Scientist: How does a helix grip a sheet surface where greasy side chains lie among hydroxyls and charges? That is the problem posed by this site on the outer membrane lipoprotein omp10 from Aureimonas.

The target sequence is: MRPALVLASLVGAASALSGCQLEPQRQIALAPPQAVIEGQWNSVGGPVAYISSFSAGRFTSKTADGARVLADGSYTKTSPTQVAIIFTSTTRNTRESVNCNLMSAERLACVNSAGARFELARRAGV

The starting 78-residue minibinder is: SEYEAAEEELDEINYQIQQIEFILMLMGRSRRHRRTARRLRRRLRRLKRRLVRKLRGYLRRDRKYARLYRYYMRKLAQ

Backbone model:
Amino acid sequence: MRPALVLASLVGAASALSGCQLEPQRQIALAPPQAVIEGQWNSVGGPVAYISSFSAGRFTSKTADGARVLADGSYTKTSPTQVAIIFTSTTRNTRESVNCNLMSAERLACVNSAGARFELARRAGV
Amino acid sequence: SEYEAAEEELDEINYQIQQIEFILMLMGRSRRHRRTARRLRRRLRRLKRRLVRKLRGYLRRDRKYARLYRYYMRKLAQ
Repeated sequence: MRPALVLASLVGAASALSGCQLEPQRQIALAPPQAVIEGQWNSVGGPVAYISSFSAGRFTSKTADGARVLADGSYTKTSPTQVAIIFTSTTRNTRESVNCNLMSAERLACVNSAGARFELARRAGV
Repeated sequence: SEYEAAEEELDEINYQIQQIEFILMLMGRSRRHRRTARRLRRRLRRLKRRLVRKLRGYLRRDRKYARLYRYYMRKLAQ
């Protein structure tokens, strides 16, 4: 048997990533590298329930019933576990900046430029 | 119909409430935004009072609005 492929690492960590090879991993290389930010996320707590979506560079937040937009903008992945978001809220017409970290495959922890902190939880099934 | 017009009016007031709640969440307790947050909280209270007045008004006109009344009053009490 020659799983000399150090690990079909592929199977876990590296198939879609070209460089699975490896050196002592940085945290980012060991994290499930495809804990993907893309998808839909529910607000956690707070006075308003909303759903945020990340898809193809576009960020939106909508009311919990999905009917009305609360925020629209874009995001950039700044590392395998971090995303920078810039958006305009539908009320203020000003740019807002938020940075979020994946705390797990199911939880984002976010902070905006004013220091407000909030979390998002991945919607089930995706 | 007049029921649909009432639904649209109430939904629009509620949406304005949600928009302000969303922005206030983003402001947090930042001292940098203190005056703006205070102004938005005042507007939020006025919108909530307006929503309650409209709900009570519709319900007094016709009991067919009782479902809308209960739905929005529950939202406001959250």

Colleague: The binder meets the site with its first helix. Every structure and outcome here is a prediction, with no measured affinity behind it.

Scientist: The first step is p.Phe22Lys. Binder Phe22 rests against target Tyr50, Ser61, Leu70 and Ala71. What happens?

Colleague: The modelled interface deteriorates sharply, and the binder can no longer be placed reliably. A charged chain probably cannot replace a ring on this largely nonpolar patch.

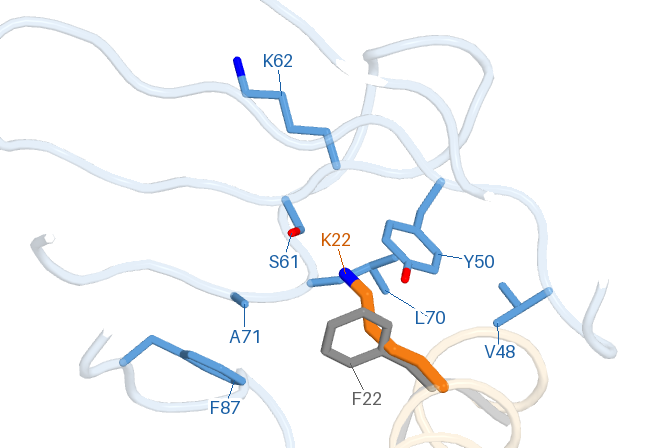
p.Phe22Lys overlaid on the earlier pose near target Tyr50 and Leu70, with the old side chain gray, the new one orange and target residues blue. The close-ups each come from a single predicted structure, whose polar contacts are dashed; the text follows the consensus of the predictions, so the two can differ.

Scientist: What about p.Glu21Gln, where the binder's glutamate touches target Pro47 and Val48?

Colleague: It comes out ahead in the prediction and becomes the current lead. Gln21 keeps the Val48 contact, and binder Met25 gains one with Pro47. A neutral amide is probably easier to settle against this nonpolar loop than a carboxylate.

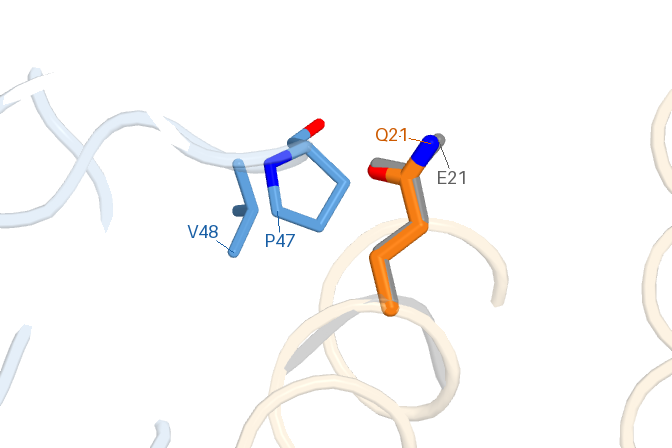
p.Glu21Gln beside target Pro47 and Val48.

Scientist: And p.Phe22Tyr? In the current lead, that ring also reaches target Val48 and Phe87.

Colleague: The modelled interface deteriorates. Tyrosine keeps the ring's contacts and hydrogen-bonds to target Ser61, but binder Met27 loses target Arg92. The new bond may not repay the cost of stripping water from the hydroxyl.

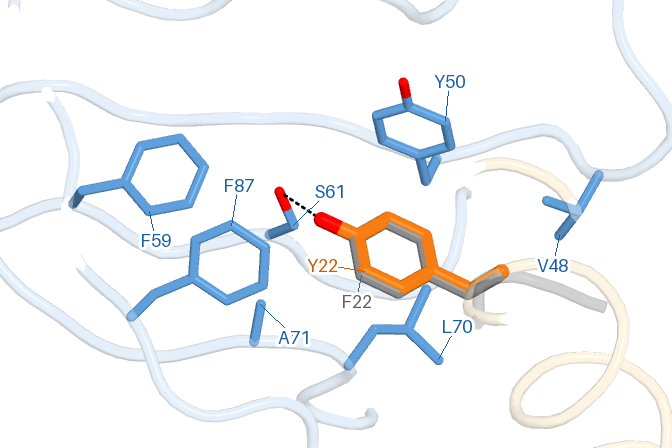
p.Phe22Tyr among target Tyr50, Ser61 and Phe87.

Scientist: Next is p.Tyr15Lys. Binder Tyr15 lies against target Thr63, Arg68 and Leu70 and hydrogen-bonds to the Val69 backbone.

Colleague: That comes out far behind in the prediction, with no trustworthy docking. Losing both ring and hydroxyl likely removes an anchor, and a positive charge near Arg68 may add to the cost.

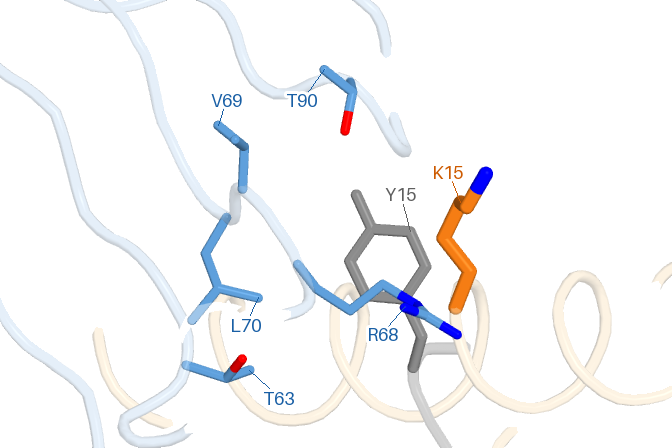
p.Tyr15Lys near target Thr63, Arg68 and Val69.

Scientist: How does p.Gln19Arg fare? The binder's glutamine hydrogen-bonds to target Thr90, and its backbone to Thr91.

Colleague: The prediction is about level, so glutamine stays. Arginine keeps both links and adds packing and a bond to the Thr90 backbone, with no evident benefit.

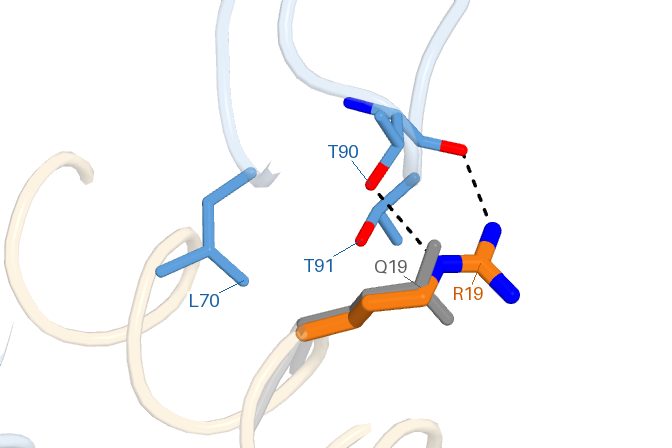
p.Gln19Arg beside target Thr90 and Thr91.

Scientist: Suppose p.Tyr15Met replaces the binder ring that sits on target Thr63, Arg68 and Leu70.

Colleague: The modelled interface deteriorates badly, leaving the binder's position uncertain. Methionine is uncharged, so charge alone cannot explain the lysine result. The flat ring, its hydrogen bond or both seem to matter.

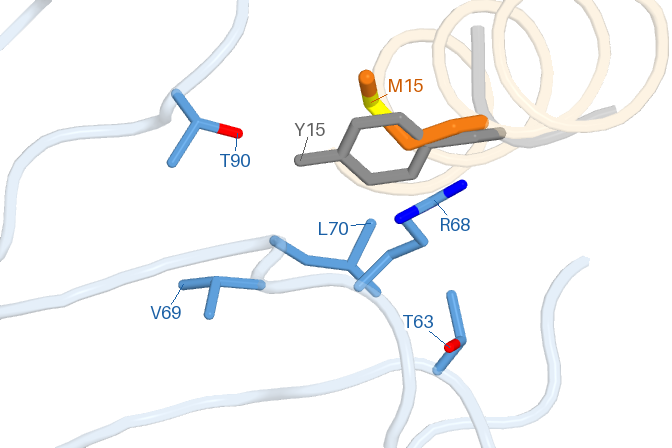
p.Tyr15Met near target Arg68, Val69 and Leu70.

Scientist: What does p.Ile23Glu do? Binder Ile23 touches target Ser89 and Arg92.

Colleague: The modelled interface improves, and this becomes the current lead, with Gln21 retained. Glu23 hydrogen-bonds to Ser89, touches target Thr91 and forms a salt bridge with Arg92. Satisfying these polar partners apparently outweighs having the target's negative Glu96 nearby.

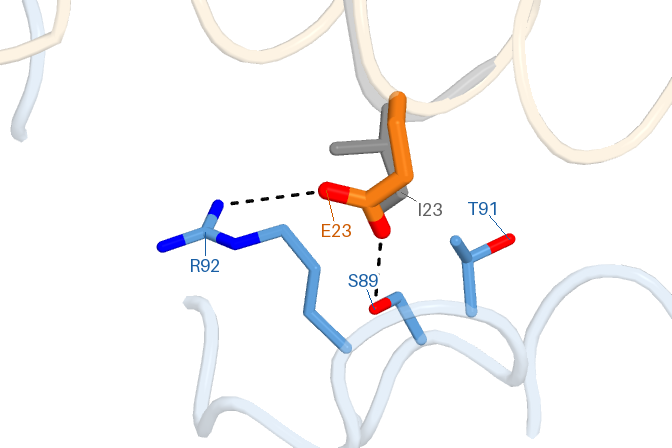
p.Ile23Glu with target Ser89, Thr91 and Arg92.

Scientist: Then p.Gln19Glu, at the binder residue bonded to target Thr90 and Thr91?

Colleague: The prediction hardly moves, and the current lead stands. Glu19 gives up those bonds and pairs with target Arg68, while binder Asp11 loses its own bridge to that arginine. It looks like an even trade.

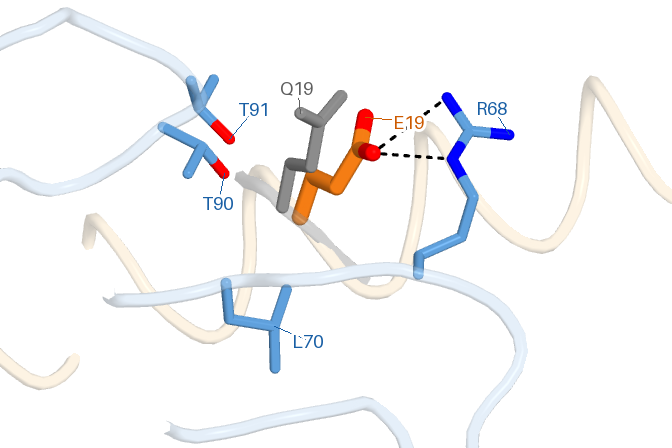
p.Gln19Glu near target Arg68, Leu70 and Thr91.

Scientist: Consider p.Met25Lys. The binder's methionine leans on target Pro47 and Tyr50.

Colleague: This comes out behind in the prediction. Lysine loses both contacts and hydrogen-bonds to the backbone of target Val44 instead, probably a poor exchange for nonpolar packing.

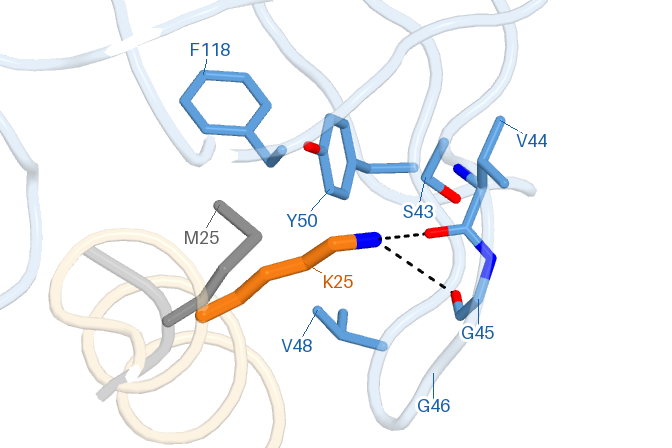
p.Met25Lys near target Val44 and Tyr50.

Scientist: And p.Glu23Asp, shortening the binder acid that engages target Ser89, Thr91 and Arg92?

Colleague: The modelled interface holds steady, so glutamate stays. Aspartate makes the same contacts, suggesting that the carboxylate matters more than its reach.

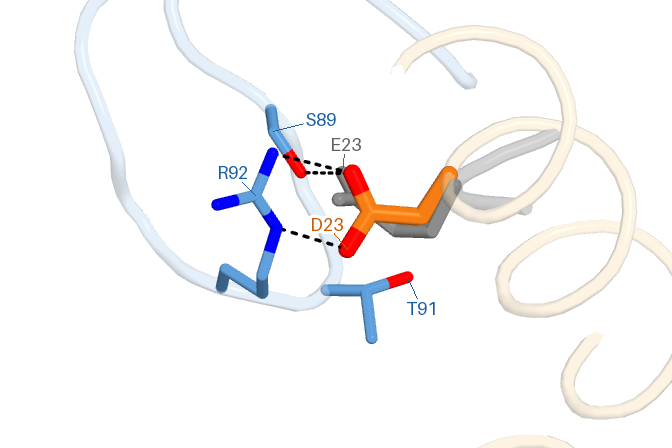
p.Glu23Asp with target Ser89, Thr91 and Arg92.

Scientist: Now p.Leu26Arg. Binder Leu26 touches target Phe87 and Glu96, and its backbone bonds to Asn112.

Colleague: Here the modelled interface deteriorates. Arginine forms a salt bridge with Glu96 but sits near the target's positive Arg92, and binder Phe22 loses target Ser61 and Phe87. Repulsion and disturbed packing may outweigh the bridge.

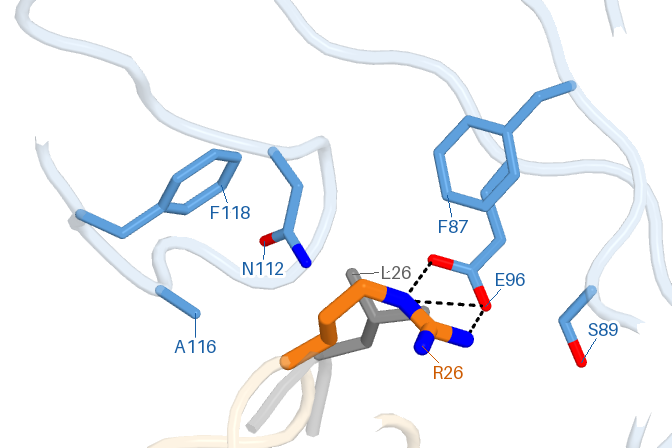
p.Leu26Arg near target Phe87, Glu96 and Asn112.

Scientist: What follows from p.Phe22Gly, removing the binder ring that sits among target Tyr50, Leu70 and Phe87?

Colleague: It comes out far behind in the prediction, and no dependable arrangement emerges. Glycine presumably leaves the patch uncovered and may also loosen the helix.

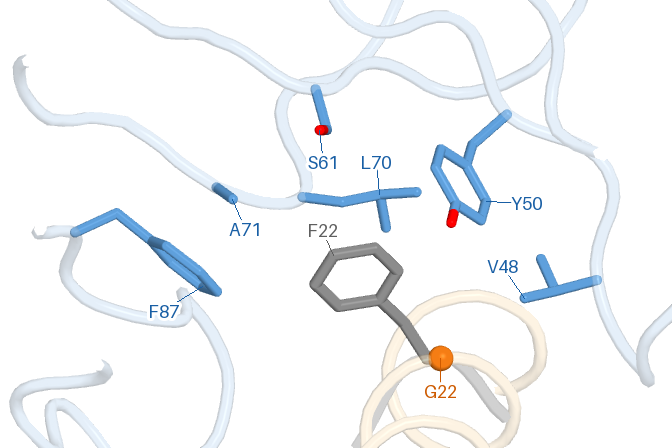
p.Phe22Gly overlaid on the earlier pose near target Tyr50, Leu70 and Phe87.

Scientist: How about p.Met27Val? Binder Met27 rests on target Arg92.

Colleague: The predicted result is much the same, and methionine remains. Valine only grazes Arg92 and target Ala114, so that packing probably contributes little.

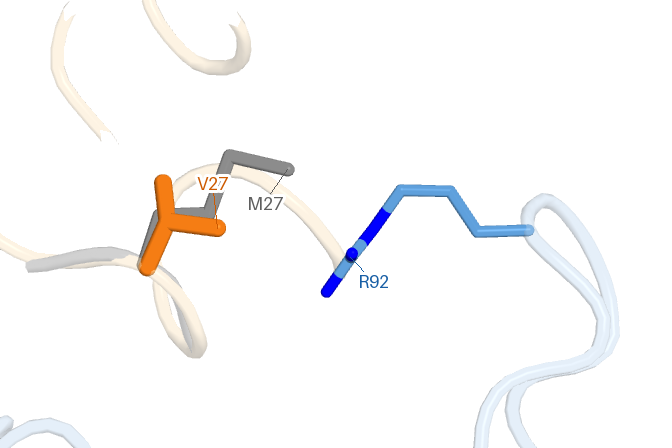
p.Met27Val beside target Arg92.

Scientist: And p.Gln18Glu, where the binder's glutamine touches target Val48 and Thr63?

Colleague: It draws level in the prediction and is not carried forward. Glutamate keeps Val48 and loses Thr63, a contact that appears dispensable here.

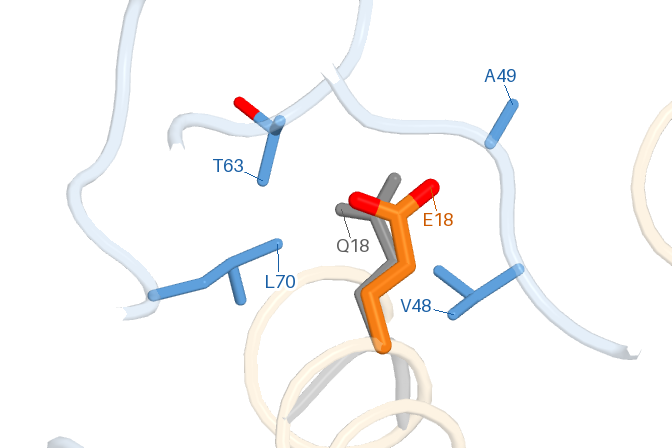
p.Gln18Glu near target Val48 and Thr63.

Scientist: Take p.Tyr15Gln. The binder's tyrosine now covers target Thr63, Arg68 and Val69, still bonding to the Val69 backbone.

Colleague: The variant comes out behind in the prediction. Glutamine touches Arg68 and hydrogen-bonds to target Thr63 and Asp65, but the Val69 bond goes, as do binder Asp11's salt bridge and binder Gln19's hydrogen bonds. Its new polar links may explain why it suffers less than lysine or methionine.

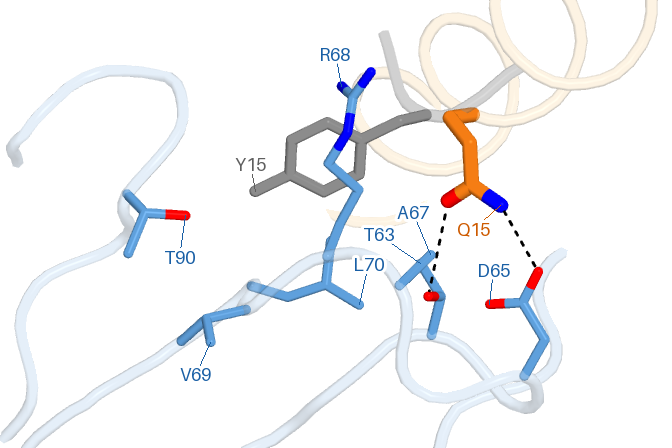
p.Tyr15Gln with target Thr63, Asp65 and Arg68.

Scientist: What of p.Gln19Lys, replacing the binder amide that bonds to target Thr90?

Colleague: The modelled interface is essentially unchanged, and glutamine is kept. Only the backbone bond to target Thr91 remains. With arginine, glutamate and lysine all tolerated, this position seems indifferent to charge.

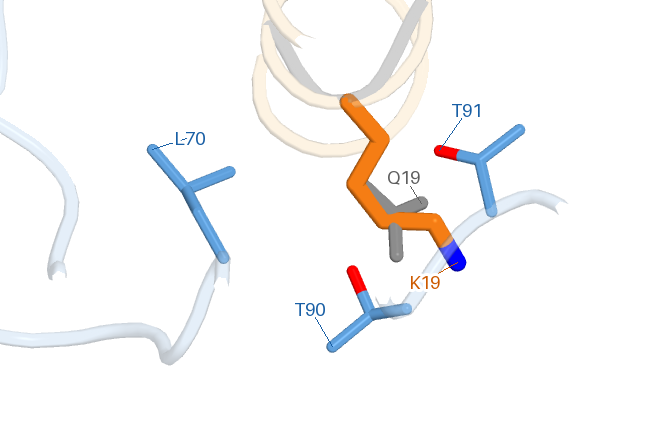
p.Gln19Lys beside target Thr90 and Thr91.

Scientist: And p.Leu26Phe, enlarging the binder side chain that touches target Phe87 and Glu96?

Colleague: The two tie, roughly, in the prediction, so leucine stays. The ring adds packing with target Asn112 and Phe118, while binder Phe22, Met25 and Met27 lose contacts. Gains and losses may cancel.

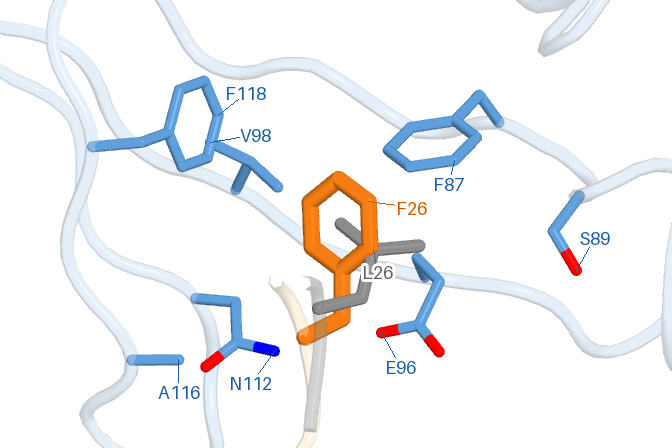
p.Leu26Phe among target Phe87, Asn112 and Phe118.

Scientist: Then p.Asp11Leu? The binder's aspartate pairs with target Arg68 but lies near the negative Asp65.

Colleague: There is no real change in the prediction, and aspartate is retained. Leucine merely brushes Asp65, and binder Tyr15 shifts its hydrogen bond from target Val69 to Asp65. Removing an attraction and a repulsion together may balance out.

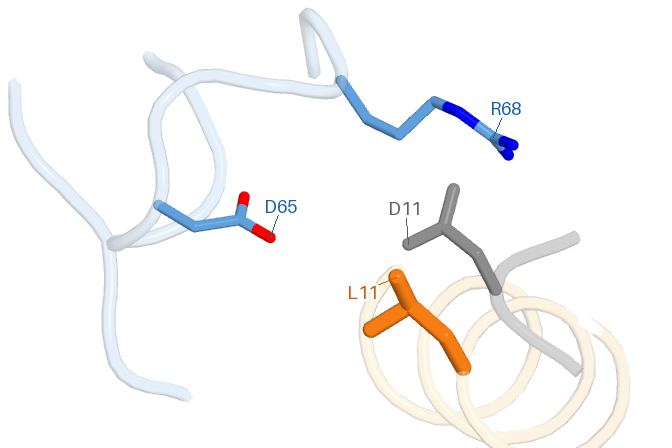
p.Asp11Leu near target Asp65 and Arg68.

Scientist: Which design is best overall?

Colleague: The one carrying p.Glu21Gln and p.Ile23Glu. It comes out far ahead of the start in the prediction, with a confidently modelled interface in which binder Gln21 also hydrogen-bonds to the backbone of target Pro47.

Its sequence is: SEYEAAEEELDEINYQIQQIQFELMLMGRSRRHRRTARRLRRRLRRLKRRLVRKLRGYLRRDRKYARLYRYYMRKLAQ

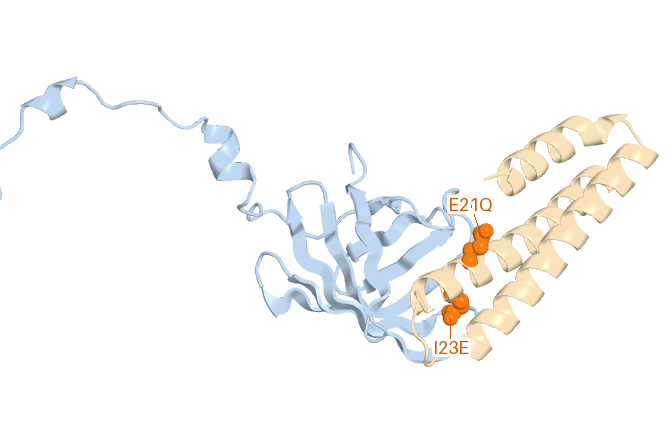
The final complex, with the target pale blue, the binder pale orange and the side chains that differ from the start as orange spheres.

Scientist: So what does this target want from a binder?

Colleague: The predictions favor two aromatic anchors on the binder: Phe22 on the patch around target Tyr50, Leu70 and Phe87, and Tyr15 against target Thr63 and Arg68. They favor nonpolar packing from binder Met25 and from leucine or phenylalanine at 26, a neutral amide at 21 beside target Pro47, and either acid at 23 facing target Ser89 and Arg92. Binder positions 11, 18, 19 and 27 tolerate the substitutions tried.

The models argue against replacing either ring, adding a hydroxyl at binder position 22, or putting positive charge at 15, 22, 25 or 26. A new hydrogen bond or salt bridge is no guarantee of predicted gain, especially when it costs packing.